# Mutations in an antibody Fv against a bacterial transposon-transfer assisting protein

The Fv covered a mostly helical surface of a bacterial transposon-transfer assisting protein. In the starting model, VH lay over an aromatic patch and the nearby N-terminal loop, while VL reached from that patch to the polar face of another helix.

Target sequence: MMVKFEENEYFLMAMFQKESRQATMEEIHNVIPYIGRDEEMLSLINSTLEKLWFLTDEAFLNMDLEPYKEEPVEDE

Starting design: VH: QITLKESGPTLVKPTQTLTLTCTFSGFSLSTGNIIVSWIRQPPGKALEWLASILDEELKAYNPSLKSRLTVTKDTSKNQVVLTMTNMDPVDTATYYCARLVSLVLKYWGQGTLVTVSS VL: DIQMTQSPSSLSTSVGDRVTITCRASQDISKYLAWYQQKPGKAPKLLIYDATTLQSGVASRFSGSGSGTDFTFTISSLQPEDVATYFCQQYYTPLLTFGQGTKLEIK

Co-folded model of the target and the binder:
Amino acid sequence: MMVKFEENEYFLMAMFQKESRQATMEEIHNVIPYIGRDEEMLSLINSTLEKLWFLTDEAFLNMDLEPYKEEPVEDE
Amino acid sequence: QITLKESGPTLVKPTQTLTLTCTFSGFSLSTGNIIVSWIRQPPGKALEWLASILDEELKAYNPSLKSRLTVTKDTSKNQVVLTMTNMDPVDTATYYCARLVSLVLKYWGQGTLVTVSS
Amino acid sequence: DIQMTQSPSSLSTSVGDRVTITCRASQDISKYLAWYQQKPGKAPKLLIYDATTLQSGVASRFSGSGSGTDFTFTISSLQPEDVATYFCQQYYTPLLTFGQGTKLEIK
Repeated sequence: MMVKFEENEYFLMAMFQKESRQATMEEIHNVIPYIGRDEEMLSLINSTLEKLWFLTDEAFLNMDLEPYKEEPVEDE
Repeated sequence: QITLKESGPTLVKPTQTLTLTCTFSGFSLSTGNIIVSWIRQPPGKALEWLASILDEELKAYNPSLKSRLTVTKDTSKNQVVLTMTNMDPVDTATYYCARLVSLVLKYWGQGTLVTVSS
Repeated sequence: DIQMTQSPSSLSTSVGDRVTITCRASQDISKYLAWYQQKPGKAPKLLIYDATTLQSGVASRFSGSGSGTDFTFTISSLQPEDVATYFCQQYYTPLLTFGQGTKLEIK
């Protein structure tokens, strides 16, 4: 089963990545109460969770999320 | 208003293939990221999940029935189709389609009873 | 497969009584548990999801608690219209599984 993620979904997974697929899903799922009525963000979270849900643990562990973890600290 | 409706034969002979169609109204499957599931319930018994589909690349099947099941999505017809091969009297059940919202089975069809007998 | 063991299998009690139904998962499923009500000849109706969250439009007398493996569904004060079968269901994995159900009746 091949799961295809959109770029924003990769950023979301990278932001909340833990040591396992399930732990990462928990972190993402726990954000939902804080989103309020932001329909675009809720749609992104739901899509990411649904795809992670179908993904195997092995496929998650083999995923390279490092490119999506970079934090710009530059002002301006 | 979102509704789902199951359609297909109500009587099937043993060994035949069952094809059920779930038709959506009030919402378009073409918007993407819509998971549809099939669940059955033998008379007086527990619910049993059969299959779920997000798209043709992303499906899940009940492991005990996987060799007999195929689920497909036809967005142009706003339909999800379940095929179950080699039907047996023990497969007599009410068959439901349902839509997930945030991983939860929120919208259910009314169900269709399929009887498998000689 | 994640097995869901529900108890009791049936329960008969009086209007106004507190009803408690339990559901146990064969492994840790975090909070990914839903409770459904099903009346004869009808599809299940979602009451509670994420173990404790009440679905919109559902009466406040229904509640859920627990996480991990042990979950509880409660009706604080039984009403006549609550006669139904109640199911738990896990969605920790895409391989969905249901409890066997609890048939609730009024004495």

All structures and outcomes here were predicted by computer, and binding was never measured. Residues are numbered sequentially along each chain, not by an antibody scheme. Binder residues carry a VH or VL label, and unlabelled residues belong to the target. Each round made one mutation in the working design, meaning the best design up to that point, and was judged against it.

## Round 1: VL K31T

VL K31, in CDR-L1, lay against H29 and hydrogen-bonded to H29 and N30. Threonine left predicted binding about the same and was not kept. The shorter side chain made no stable target contact, while elsewhere VH L54 came against F54. The lysine's bonds may have been worth little because water competes for such polar partners.

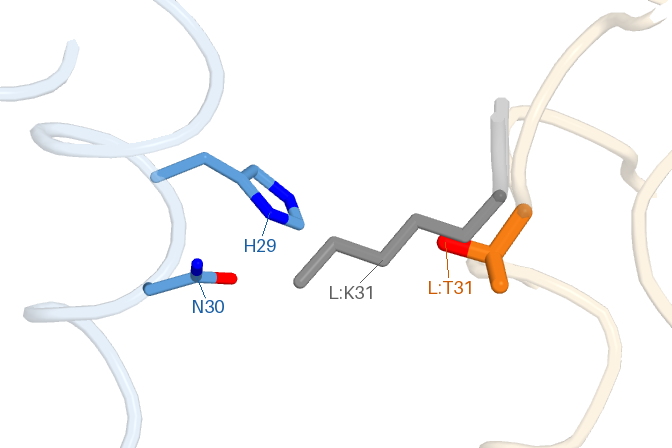
VL K31T near H29 and N30, with the old side chain in gray, the new one in orange and target residues in blue. Dashes in these pictures mark polar contacts in a single prediction; the text counts only contacts that most of the models share.

## Round 2: VH K59I

In CDR-H2, VH K59 only grazed M1 and F54. The isoleucine variant matched the working design in silico and was set aside. Isoleucine stayed just as peripheral, although VL Y32 gained contact with E26. A hydrophobic side chain probably had little to bury here.

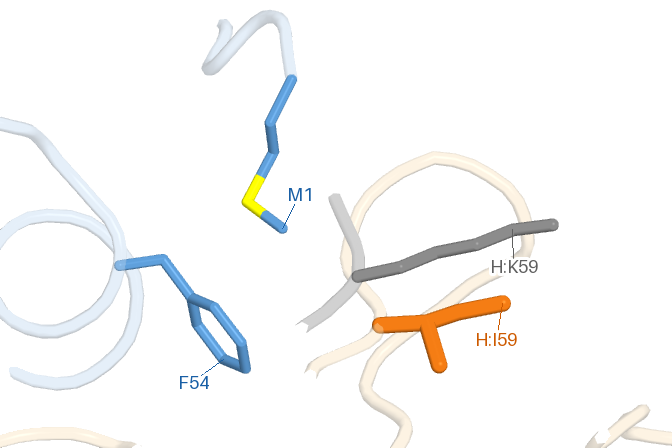
VH K59I beside target M1 and F54.

## Round 3: VH L58K

VH L58, also in CDR-H2, rested on M1 and F54. Lysine was predicted to impair binding, so leucine stayed. The complex could not be modelled reliably enough to assign new contacts. One plausible cost was placing a charge against nonpolar target side chains.

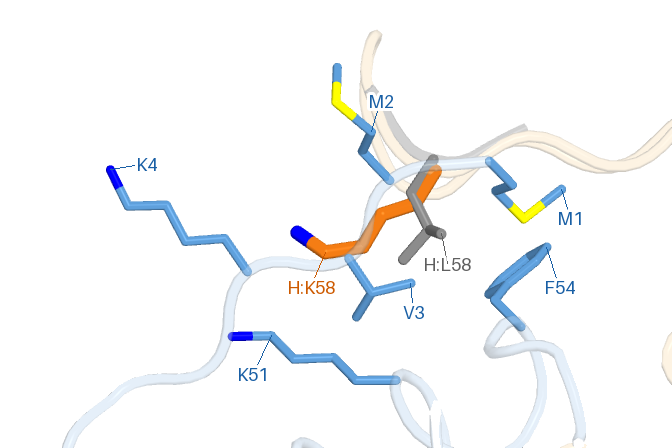
VH L58K with target M1, M2, V3, K4, K51 and F54.

## Round 4: VL T93S

VL T93 sat in CDR-L3, in marginal contact with W53. Serine made no appreciable difference to predicted binding and was not adopted. It brushed W53 in the same way, suggesting that the threonine methyl group contributed little.

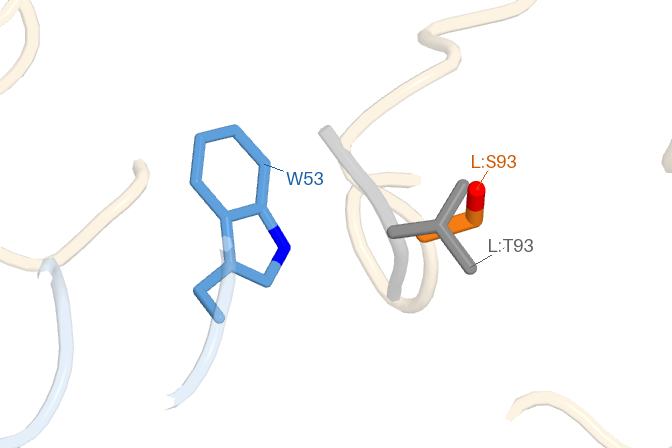
VL T93S next to target W53.

## Round 5: VL L96Y

The CDR-L3 residue VL L96 packed against W53. With tyrosine there, the design underperformed in silico and was dropped. No dependable binding pose emerged, so the new contacts were unknown. The larger, more rigid side chain may have crowded the space around the target's tryptophan.

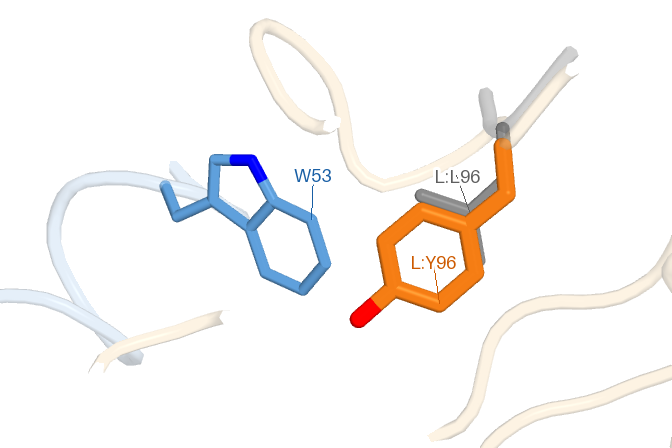
VL L96Y and target W53.

## Round 6: VL Y92S

VL Y92, in the same loop, leaned on Q22. Predicted binding was essentially unchanged with serine, and the working design kept its tyrosine. Serine only skimmed Q22 and W53, so the ring's packing appeared to be dispensable.

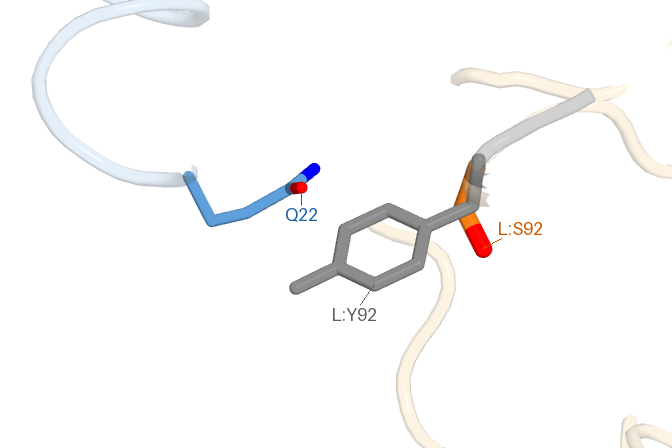
VL Y92S beside target Q22.

## Round 7: VH I34V

VH I34, in CDR-H1, had no consistent contact with the target. Valine performed about as well in silico and was not carried forward. It also stayed out of the interface, which probably explains why removing a methyl group mattered so little.

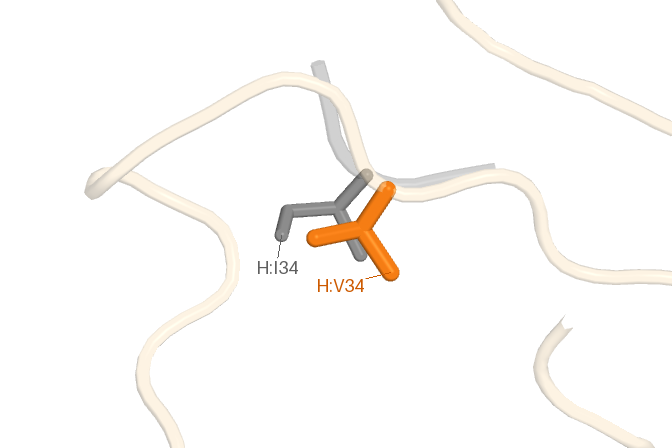
VH I34V, with no target residue close enough to be drawn.

## Round 8: VH L100M

From CDR-H3, VH L100 pressed against W53. Methionine was predicted neither to improve nor to impair binding, and leucine remained. The new side chain preserved the W53 contact, and VH L54 gained one with F54. A flexible nonpolar residue of similar size seemed able to do the same job.

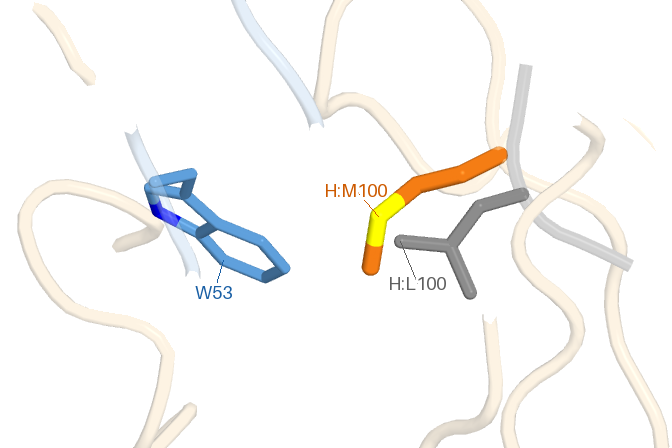
VH L100M alongside target W53.

## Round 9: VL Y32K

VL Y32, in CDR-L1, packed against H29. The lysine variant came out level with the working design in silico and was not kept. Lysine made only glancing contact with H29, and VL K31 lost its hydrogen bond to N30. Neither the ring packing nor that bond appeared essential.

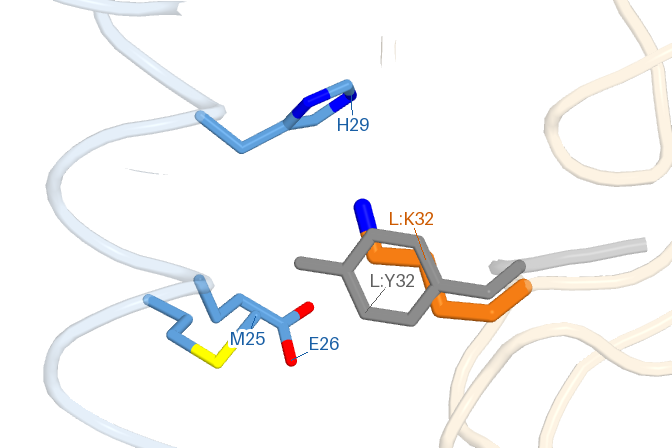
VL Y32K with target M25, E26 and H29.

## Round 10: VL K31I

Isoleucine replaced VL K31, which had lain against H29 and hydrogen-bonded to H29 and N30. Predicted binding held steady, leaving the working design as it was. Isoleucine found no lasting target contact, while VL Y32 settled against E26. As with threonine, this suggested that the lysine added little, although gains elsewhere could have masked a loss.

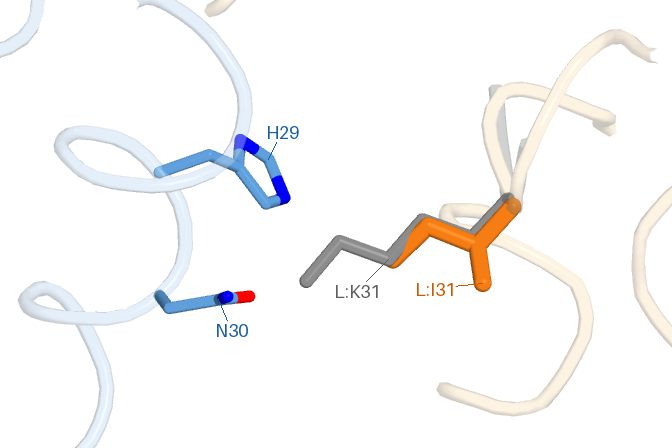
VL K31I near target H29 and N30.

## Round 11: VH L58W

VH L58, in contact with M1 and F54, was changed to tryptophan. The variant performed on a par with the working design in silico and was set aside. The indole spread over V3, F5, K51, F54 and L55 but no longer packed against M1, and VH S52 gained contact with F54. The cost of accommodating so large a ring may have cancelled the benefit of broader contact.

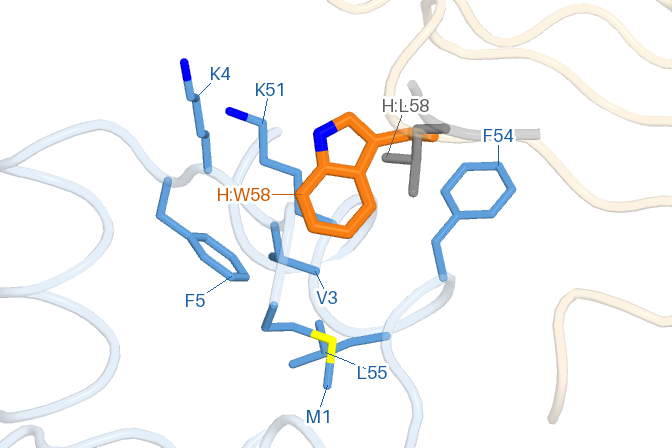
VH L58W among target M1, V3, K4, F5, K51, F54 and L55.

## Round 12: VH E57M

VH E57, in CDR-H2, lay at the fringe of M1 and M2. Methionine had no clear effect on predicted binding and was not retained. Its contacts were equally faint, so the position was probably too exposed for its charge or hydrophobicity to count for much.

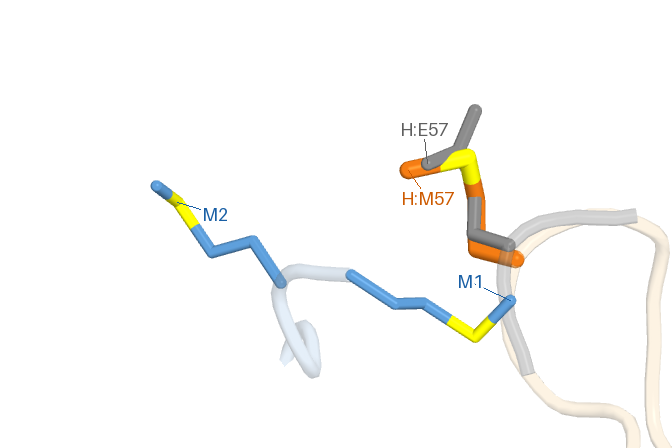
VH E57M beside target M1 and M2.

## Round 13: VH L58I

VH L58, resting on M1 and F54, was exchanged for its isomer isoleucine. This variant outperformed the working design by a large margin in silico and took its place. Isoleucine held on to M1 and F54 and added V3. Branching closer to the backbone plausibly fitted the nonpolar surface between the target's N-terminal loop and helix. Taken with lysine and tryptophan, the result suggested that the site needed a particular shape as well as hydrophobicity.

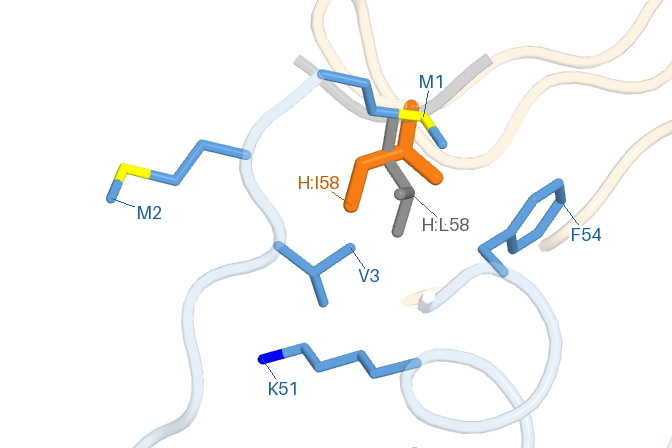
VH L58I with target M1, M2, V3, K51 and F54.

## Round 14: VH L103F

VH L103, in CDR-H3, lay against E50 and W53. Phenylalanine was predicted to impair binding relative to the VH L58I design and was discarded. The ring kept those contacts and reached M25 and L49. Elsewhere, VH N33 gained packing with E50, VH S52 with F54 and VH I58 with K51. However, VH I35 came away from E50, and the hydrogen bonds from VH N33 to S47 and from VH S102 to N46 disappeared. The ring may have pushed the surrounding loops into a poorer fit.

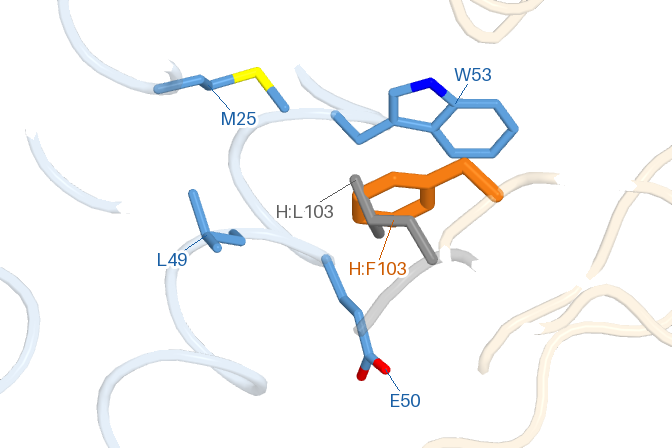
VH L103F among target M25, L49, E50 and W53.

## Round 15: VH I35V

In CDR-H1, VH I35 touched E50, W53 and F54. Valine was predicted to improve binding, and the mutation joined VH L58I in the working design. The smaller residue still met E50 and F54 but no longer packed against W53. Trimming a methyl group may have eased crowding around that tryptophan, though the contacts alone did not explain the gain.

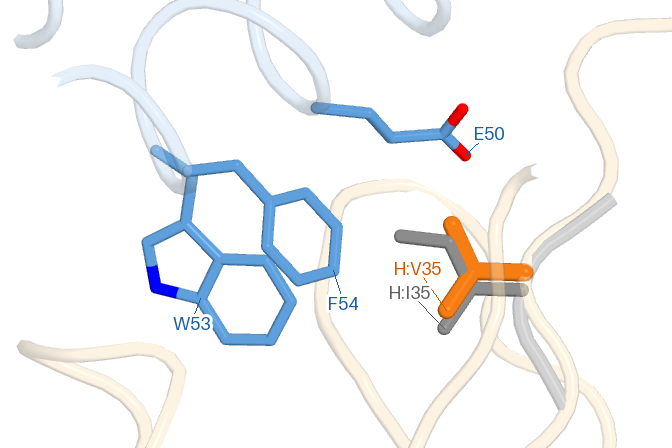
VH I35V with target E50, W53 and F54.

## Round 16: VL T93W

VL T93, which only brushed W53, was replaced by tryptophan. The variant underperformed severely in silico, and threonine stayed. Tryptophan made new contacts with Q22 and D57, which did not themselves account for the drop. Since serine had been tolerated, bulk was the likely problem, perhaps because it disturbed how CDR-L3 sat against W53.

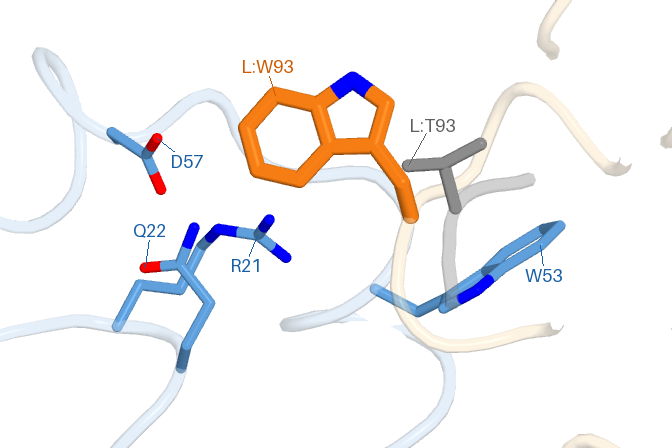
VL T93W near target R21, Q22, W53 and D57.

## Round 17: VL D50N

VL D50, in CDR-L2, formed a hydrogen bond with H29. Its neutral counterpart asparagine was predicted to impair binding and was not kept. Asparagine still bonded to H29 and also packed against it, so no missing contact explained the result. A negatively charged carboxylate may simply have been the better partner for histidine.

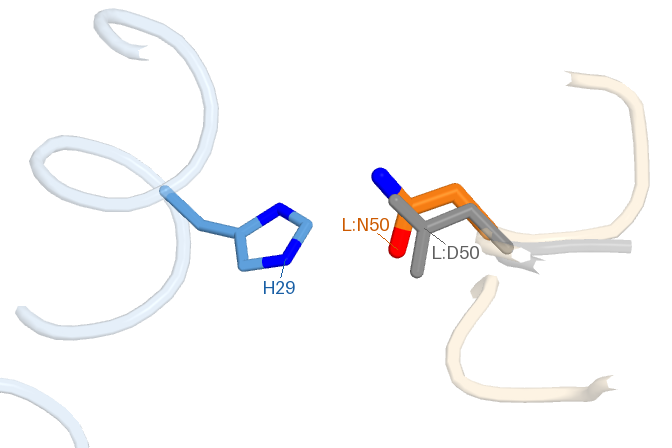
VL D50N beside target H29.

## Round 18: VH S102L

VH S102, in CDR-H3, hydrogen-bonded to N46. The leucine variant outperformed the working design in silico and was adopted. Leucine packed against I32 and N46 while its backbone made a hydrogen bond to N46, so it probably buried more nonpolar surface without giving up that polar link. VH N33 lost its hydrogen bond to S47, which suggested that the same loss in round 14 had not been decisive by itself.

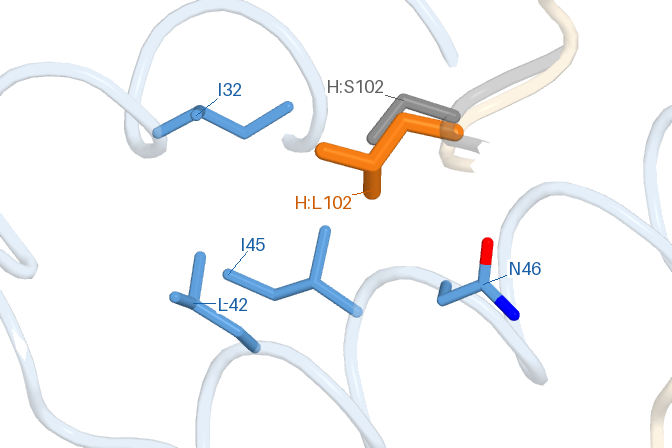
VH S102L with target I32, L42, I45 and N46.

## Final design: VH I35V/L58I/S102L

The best design of the series carried VH I35V/L58I/S102L with VL unchanged. It far outperformed the starting design in silico, and its interface was predicted with confidence.

Final sequence: VH: QITLKESGPTLVKPTQTLTLTCTFSGFSLSTGNIVVSWIRQPPGKALEWLASILDEEIKAYNPSLKSRLTVTKDTSKNQVVLTMTNMDPVDTATYYCARLVLLVLKYWGQGTLVTVSS VL: DIQMTQSPSSLSTSVGDRVTITCRASQDISKYLAWYQQKPGKAPKLLIYDATTLQSGVASRFSGSGSGTDFTFTISSLQPEDVATYFCQQYYTPLLTFGQGTKLEIK

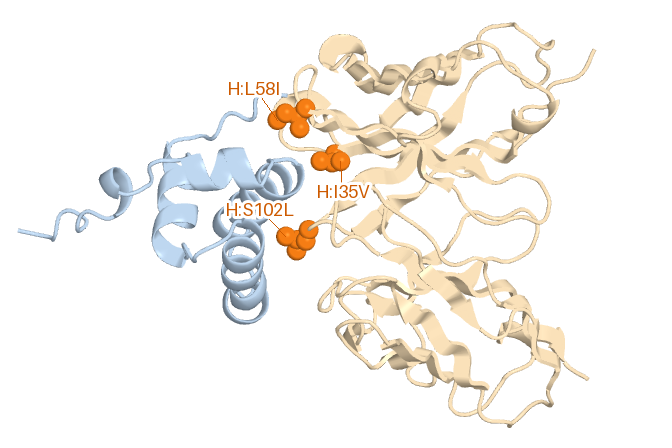
The whole final complex, with the target in pale blue, the binder in pale orange and the side chains of VH I35V/L58I/S102L as orange spheres.

## What this target wants from a binder

The modelled interface centred on W53 and F54. VH L100, VH L103, VL P94 and VL L96 surrounded W53, which also made a backbone hydrogen bond with VL Y91. VH V35, VH L54, VH I58, VH A60 and VL P94 covered F54. In and around this core, the predictions favored aliphatic side chains of well-matched size and shape. Isoleucine at VH 58, against M1, V3 and F54, gave the largest predicted gain. Valine was preferred at VH 35, beside E50 and F54, and leucine at VH 102, against I32 and N46.

On the polar side, the predictions favored aspartate over asparagine at VL 50, facing H29. VL K31, VL Y32 and VL Y92 also touched the target, but each could be replaced singly with little computed effect. Making the peripheral VH 57 or VH 59 hydrophobic brought no predicted benefit.

The substitutions to avoid, on these predictions, were lysine at VH 58, the neutral amide at VL 50, and large aromatic rings at VH 103, VL 93 and VL 96. Across this surface, the predictions favored a close fit over a larger side chain that merely touched more of the target.